Mutational analysis of a nanobody against a DUF3168 domain-containing protein

The starting design was a nanobody that lay across the strands of a DUF3168 domain-containing protein from Bacteroidaceae, with CDR1 and CDR2 on their face and CDR3 running alongside one of them. All structures and binding effects described here were predicted by computation, and none was measured.

Target sequence: MNSTLKVFQFIKETLLGNEAISNKVAQHVFPISVLREVPLPYIIYNPSYTGKDDSKDGIFERSVTIDFYAFSDNMDGAIELISEIEKAFSNIEGTEYFPVSDSETESWSFSEEDKVYGGIITINLKTD

Starting nanobody: QVQLVESGGGSVQAGGSLRLSCAASGYTDNIFKYAWFRQAPGKGDERVAVIHVDFGFTNYADSVKGRFTISQDNAKNTVYLQMNSLKPEDTALYYCASVVAYEDEIPEWNWGQGTQVTVSS

Computed backbone of the complex, before any changes:
């Protein structure tokens, strides 16, 4: 299994293995945008490399940025999901991933037309 | 796959404004975020602003909060950086970047060539 598939599995297992998250969203965590209607609340996640790779030859260290989008039918639900995602990815001891202290803070949105509250948190991880 | 072309750079006095543009072409359907980065002489890259295509979430470096605004026009596949209250410290090569979402791969950033911004006192 290549390292890319391991990252996607790690993200999904970390989300669904967290009881506070899975009790709220059940199995509704998706690696890209949802193509069909899914009941609120749900989570979308998108990993990417953090920036340009300027590591030196012979030793390769790359940071992975994960953007988590949490959607809920109320503001408290979106806030709680974002908070639980942050906690889940701060407590990843025993994995090959390490949280970076400069993780970006969340941004919030409300669709008045659709009555959907959205939040994003961006979490940076290093691999060993 | 994605080509990014920046424009709008130039020289301006401190306190002035500039608006940078970045036009995306090629495989643009699944771009999930754009960013503006800058590199000042003798310094590393700084991610200045990010916009997430869906829902329009934005984030800014602390050094530019309240002065810079990132925005997008999806009909034109174009992202903008409005830079107000410019300071000499904002002098840098500014370049646009984008990321395409994949299910089975961690994507690399796609980079533009950059546009120079010079702010004189």
């Amino acid at each position: 299994m290549n390292s890319t598939l391991k990252v996607f599995q790690f993200i999904k297992e970390t989300l669904l293995g967290n009881e506070a998250i899975s009790n709220k969203v059940a199995q509704h965590v998706f690696p890209i945008s949802v193509l069909r209607e899914v009941p609120l609340p749900y989570i979308i996640y998108n990993p990417s490399y953090t920036g340009k790779d300027d590591s030196k030859d012979g030793i390769f260290e790359r940071s992975v940025t994960i953007d988590f989008y949490a959607f809920s039918d109320n503001m408290d639900g979106a806030i709680e999901l974002i908070s639980e995602i942050e906690k889940a990815f701060s407590n990843i001891e025993g994995t090959e991933y390490f949280p970076v202290s400069d993780s970006e803070t969340e941004s919030w949105s409300f669709s008045e037309e659709d009555k959907v509250y959205g939040g994003i948190i961006t979490i940076n991880l290093k691999t060993d | 796959q994605v080509q990014l072309v920046e424009s709008g750079g130039g020289s301006v006095q401190a306190g002035g404004s500039l608006r940078l543009s970045c036009a995306a072409s090629g495989y643009t359907d699944n771009i999930f975020k754009y960013a503006w980065f800058r590199q000042a002489p003798g310094k590393g890259d700084e991610r200045v602003a990010v916009i997430h295509v869906d829902f329009g979430f934005t984030n800014y470096a602390d050094s530019v909060k309240g002065r810079f605004t990132i925005s997008q026009d999806n009909a034109k596949n174009t992202v903008y950086l409005q830079m107000n209250s410019l300071k000499p410290e904002d002098t840098a090569l500014y370049y646009c970047a984008s990321v395409v979402a994949y299910e089975d791969e961690i994507p690399e950033w796609n980079w533009g060539q950059g546009t120079q911004v010079t702010v004189s006192s």

Residues were numbered sequentially along each chain. The binder's H52, F55 and F57 covered the surface around target Y69, F71 and I120, and its K33 formed a salt bridge with target D67. Binder residues I106 to W109 gathered around target Y49. Each mutant was compared with the parent sequence, the best design up to that point.

The model suggested that P107S left affinity far lower than before. The CDR3 proline had rested against target S48 and shared a backbone hydrogen bond with target Y49. The serine mutant could not be placed reliably, perhaps because the loop had lost the ring's packing and rigidity without compensation.

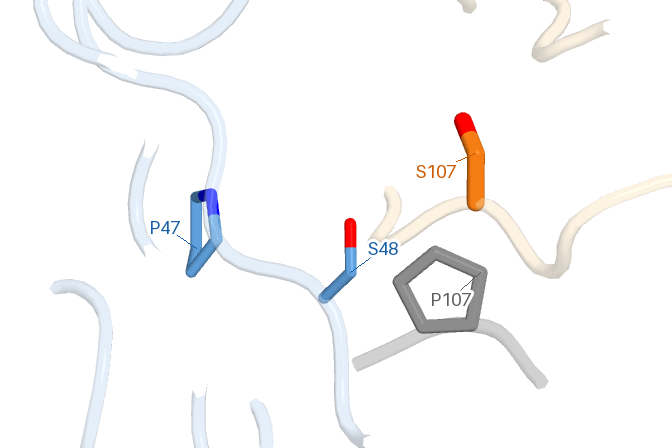
P107S beside target P47 and S48, with the old side chain gray, the new one orange and target residues blue. In every panel, a dashed line is a polar contact in that particular model; a bond that most other predictions lack is treated as absent in the text.

For the F32L variant, the predicted strength of binding shrank. F32 in CDR1 had leaned on target N46, and the mutant's position was uncertain. Leucine kept the hydrophobic character but may have lacked the ring's reach and flat face.

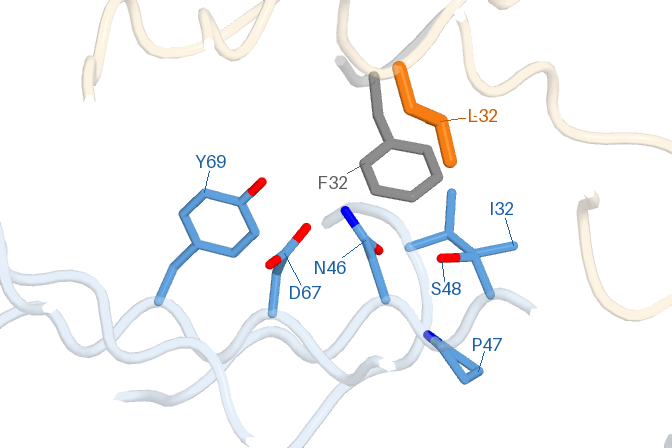
F32L near target I32, N46 and Y69.

Upon I106F, the complex was predicted to form much less readily. This CDR3 isoleucine had nestled among target T4, V7, S48 and Y49, where a helix met a strand. No dependable arrangement emerged with phenylalanine, which was possibly too bulky for that space.

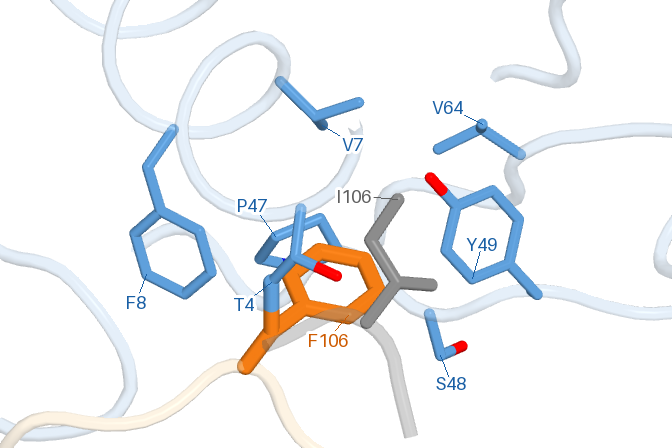
I106F among target T4, V7, S48 and Y49.

The D54Y+V100E mutant looked like an improvement in the model and became the parent sequence. In CDR2, D54 had made no lasting contact, whereas Y54 reached target I32, a nonpolar partner suited to its ring. Position 100 in CDR3 had no stable contact before or after, but nearby binder residues Y102, E103 and D104 gained contacts with target S33, V34 and L5, respectively. Neither mutation was tested alone, so the gain belonged to the pair.

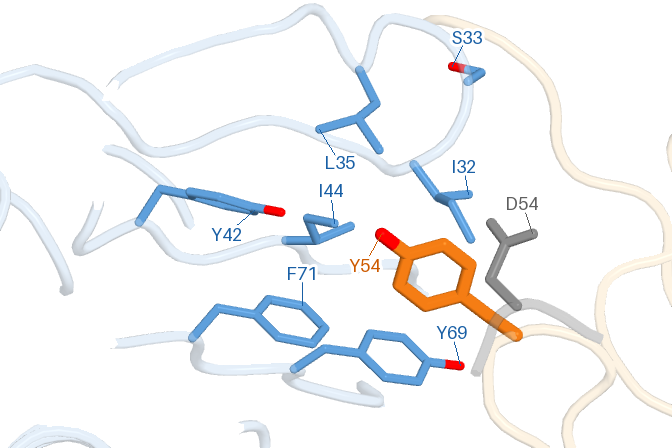
D54Y near target I32, L35, I44 and F71.

The calculations suggested that K33Y+Y102H lowered affinity sharply. K33 in CDR1 had paired with target D67 and hydrogen-bonded to target S48, while Y102 in CDR3 had made a backbone hydrogen bond to target S33. The mutant had no trustworthy placement. Loss of the charge pair was a plausible cause, although the two mutations were not separated.

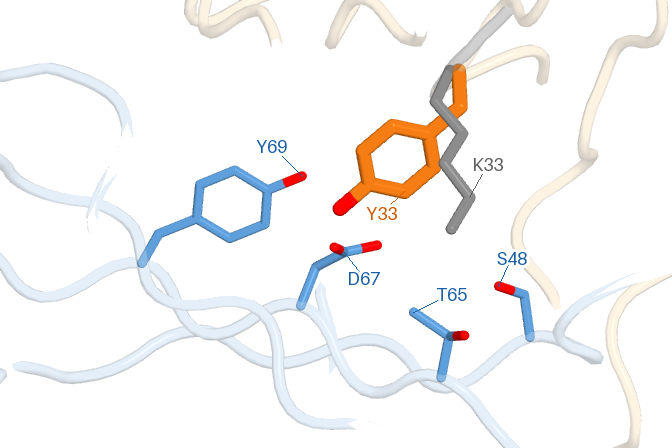
K33Y, laid onto the earlier design's pose, near target S48 and D67.

For the P107G variant, computed binding grew stronger, and the mutation was carried forward. In the parent sequence the proline now only lay against target S48, whereas glycine made backbone-to-backbone hydrogen bonds with target P47 and Y49. Glycine supplied an amide hydrogen that proline lacked, but so had serine in the starting background. The advantage therefore probably also depended on glycine's small size or conformational freedom.

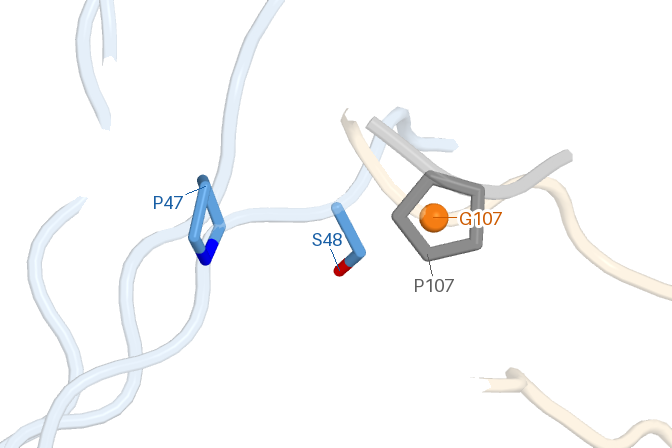
P107G beside target P47 and S48.

Upon H52S+D104G, the modelled complex formed far less readily. H52 in CDR2 had contacted target D67, Y69 and I120, with a hydrogen bond to Y69, and D104 in CDR3 had touched target L5. Shortening both side chains presumably removed this support, but the mutant's geometry was unresolved and neither change could be singled out.

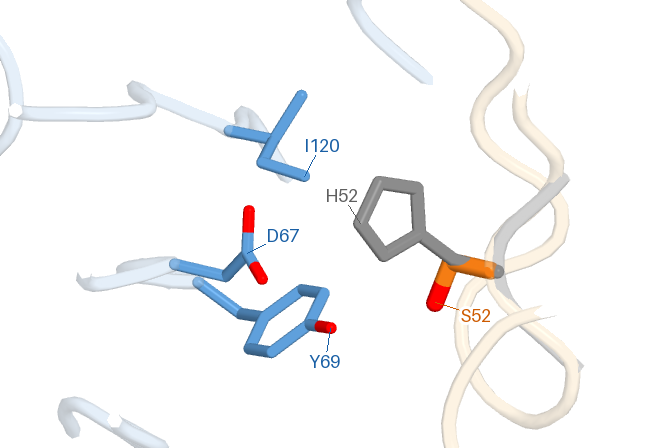
H52S, laid onto the earlier design's pose, near target D67, Y69 and I120.

The Y54G mutant looked like a large step backward in predicted binding. It removed the CDR2 ring that had met target I32, and no convincing complex remained. The tyrosine thus appeared to matter in this background, although glycine might also have loosened the loop.

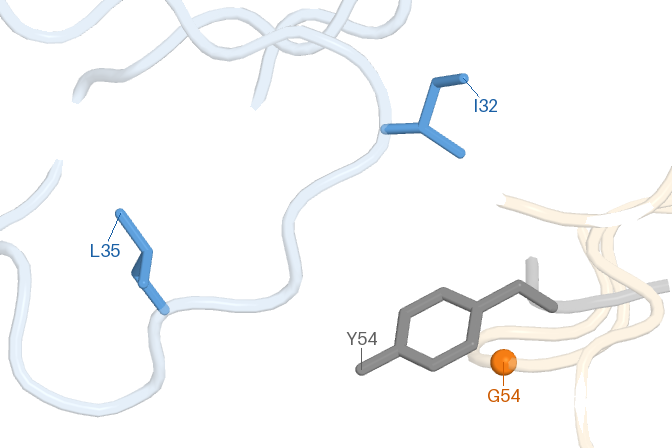
Y54G beside target I32 and L35.

The model indicated that H52N left affinity much lower, with no settled binding mode. Asparagine could in principle have replaced histidine's hydrogen bond to target Y69. The result suggested that the ring's shape, fitted against target D67, Y69 and I120, mattered as well as its polarity.

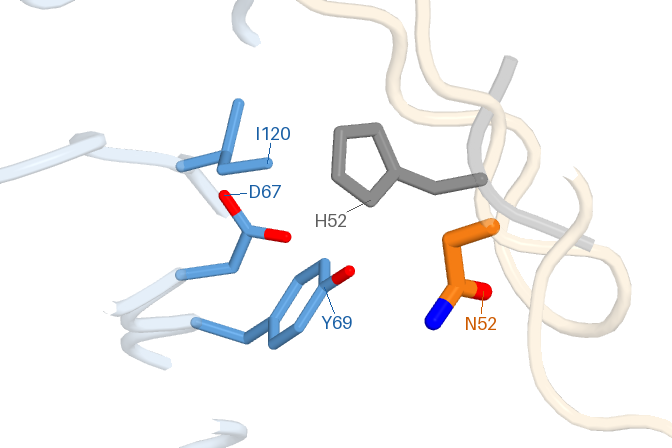
H52N near target D67, Y69 and I120.

For the F57D+W109Y variant, the expected strength of binding fell steeply. F57 in CDR2 had covered target Y69, S107 to S109 and G118 to I120, while W109 in CDR3 had hydrogen-bonded to the backbone of target Y49. The mutant could not be positioned with confidence. A carboxylate probably suited the phenylalanine's site poorly, but W109Y might have contributed too.

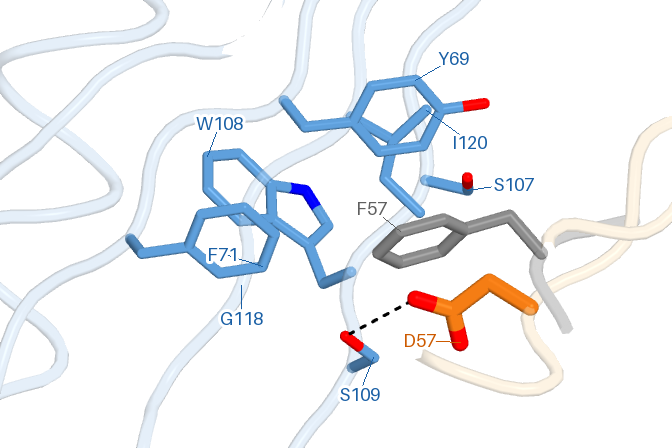
F57D near target Y69, W108, G118 and I120.

Upon K33S+Y102H, the complex was computed to form much less readily. Binder S33 only grazed target Y69, without lysine's bonds to target D67 and S48. Binder H102 brushed target F8 and I32, without the earlier backbone bond to target S33. The nanobody shifted, and its framework R47 paired with target D67, apparently an inadequate replacement for what the two mutations had removed.

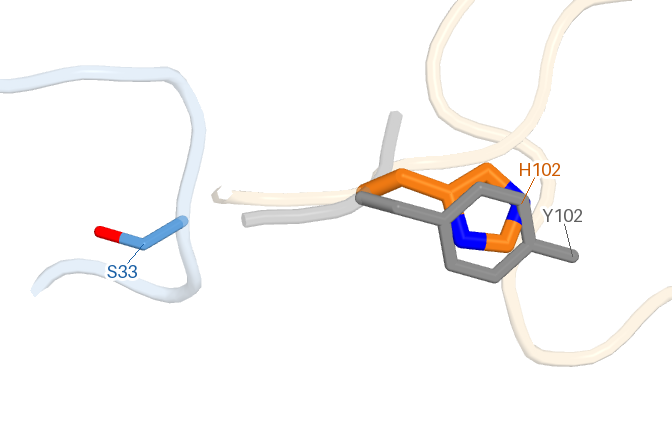
Y102H beside target S33.

Frankly, the F57Y mutant looked like a major setback in the model. It added only a hydroxyl to the CDR2 ring, yet gave no reliable structure for the complex. Phenylalanine had lain close over target G118 and G119, flanked by Y69 and I120, where there may have been neither room nor a partner for a polar group.

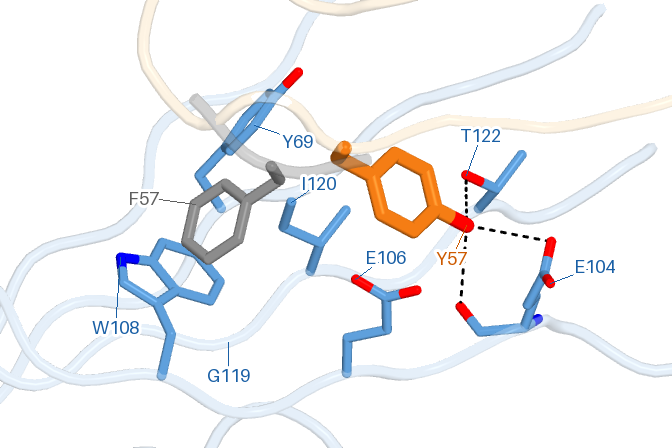
F57Y near target Y69, W108, G119 and I120.

The predictions suggested that F57L+I106S greatly reduced affinity. The pair removed the CDR2 ring beside target Y69 and the CDR3 hydrophobic side chain beside target V7 and Y49, leaving the binder's placement in doubt. Two separate patches probably lost packing, in unknown proportions.

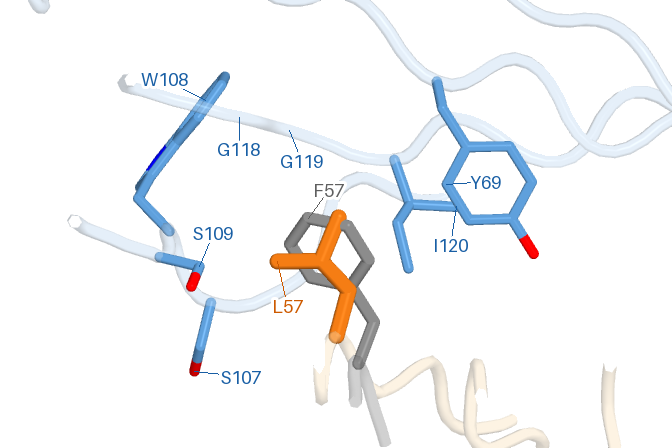
F57L near target Y69, G118, G119 and I120.

For the Y102V variant, predicted binding strengthened, and this mutant became the parent sequence. Valine only skimmed target S33, where tyrosine had made a backbone hydrogen bond, so the local contacts did not explain the gain. Elsewhere, binder Y54 gained target I44 and F71, and binder A101 met target I32, while binder F55 left target I32 and Y69. The smaller CDR3 residue may have let the neighbouring loops settle differently.

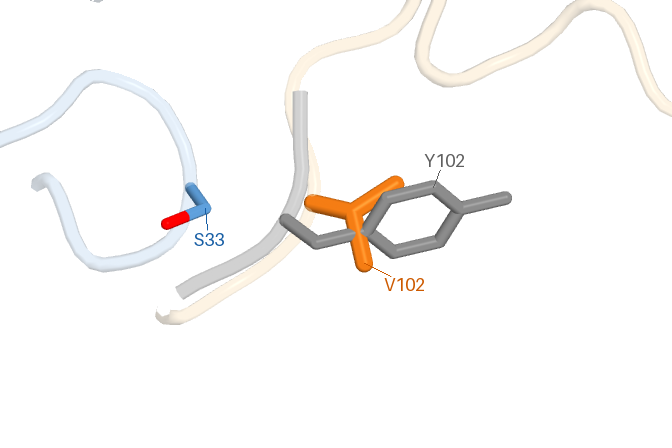
Y102V beside target S33.

Upon F57H, the predicted complex formed far less readily. Of phenylalanine's broad footprint, histidine kept only target S107 and I120. The binder moved, its Y54 leaving target L35 and its E103 leaving target S33 and V34. Together with F57Y, this pointed to a site selective for both ring size and nonpolar character.

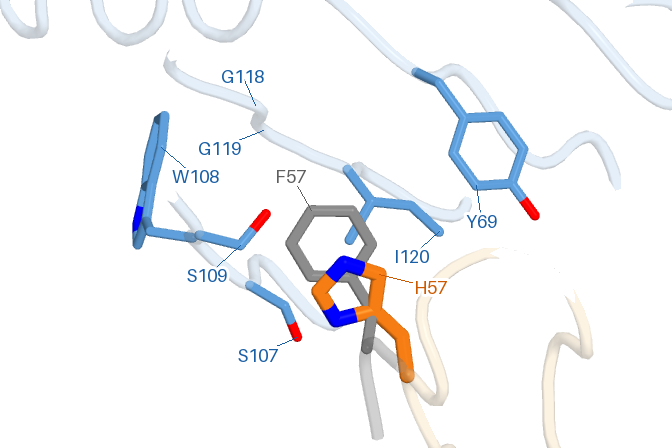
F57H near target Y69, S107 and I120.

The K33N mutant looked far weaker in modelled binding. The short, neutral asparagine made only glancing contact with target N46 and Y69, losing lysine's bonds to target D67 and S48. The binder shifted, its R47 again took up target D67, and its H52 and Y54 lost some packing. This single mutation supported the inference that lysine's charge and reach helped to orient the nanobody.

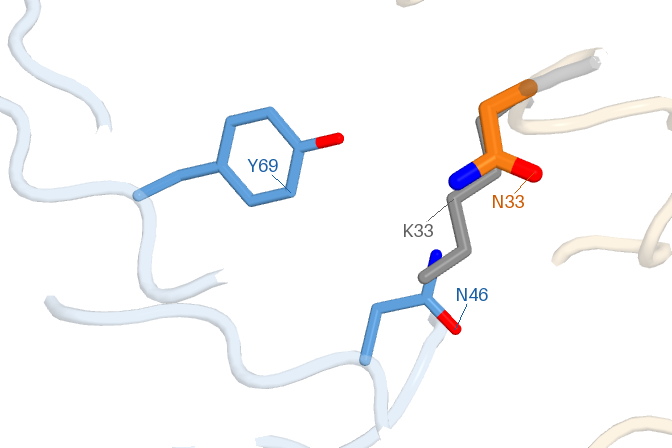
K33N, with the old binder laid onto the new pose, near target N46 and Y69.

The model suggested that D104R left affinity lower than before. The CDR3 aspartate had lightly touched target T4 and F8, whereas arginine lay against target L5, and binder Y54 regained target I32. These added contacts did not account for the decline.

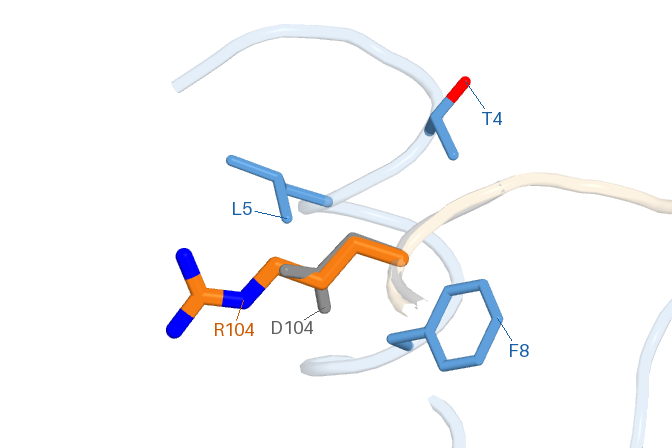
D104R near target T4, L5 and F8.

The best design overall carried D54Y+V100E+Y102V+P107G. It was predicted to bind far better than the starting design, although confidence in its interface was only moderate.

Final nanobody: QVQLVESGGGSVQAGGSLRLSCAASGYTDNIFKYAWFRQAPGKGDERVAVIHVYFGFTNYADSVKGRFTISQDNAKNTVYLQMNSLKPEDTALYYCASVEAVEDEIGEWNWGQGTQVTVSS

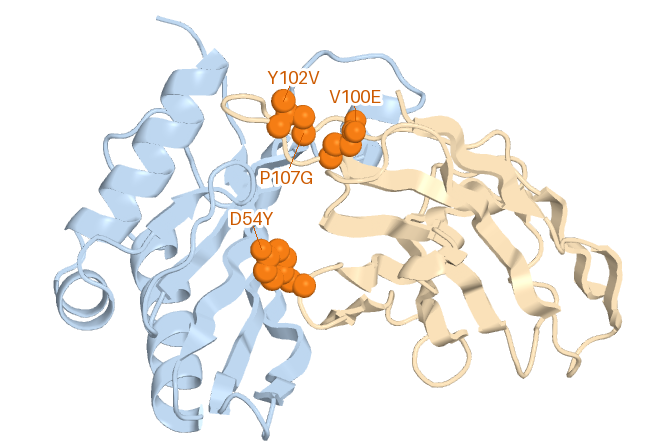
The final complex, with the target pale blue, the binder pale orange and side chains that differ from the start as orange spheres.

The predictions favored a binder that covered the target's strands with rings: phenylalanine at 57 over target G118 and G119, histidine at 52 bonded to target Y69, tyrosine at 54 against target L35, I44 and F71, and phenylalanine at 32 beside target N46. They also favored lysine at 33 opposite target D67. In CDR3, the preferred residues were valine over tyrosine at 102, isoleucine at 106 between helix and strand, and glycine at 107 for backbone pairing with target P47 and Y49. They argued against smaller or more polar replacements for those rings, a neutral residue at 33, arginine at 104, an aromatic ring at 106 and serine at 107.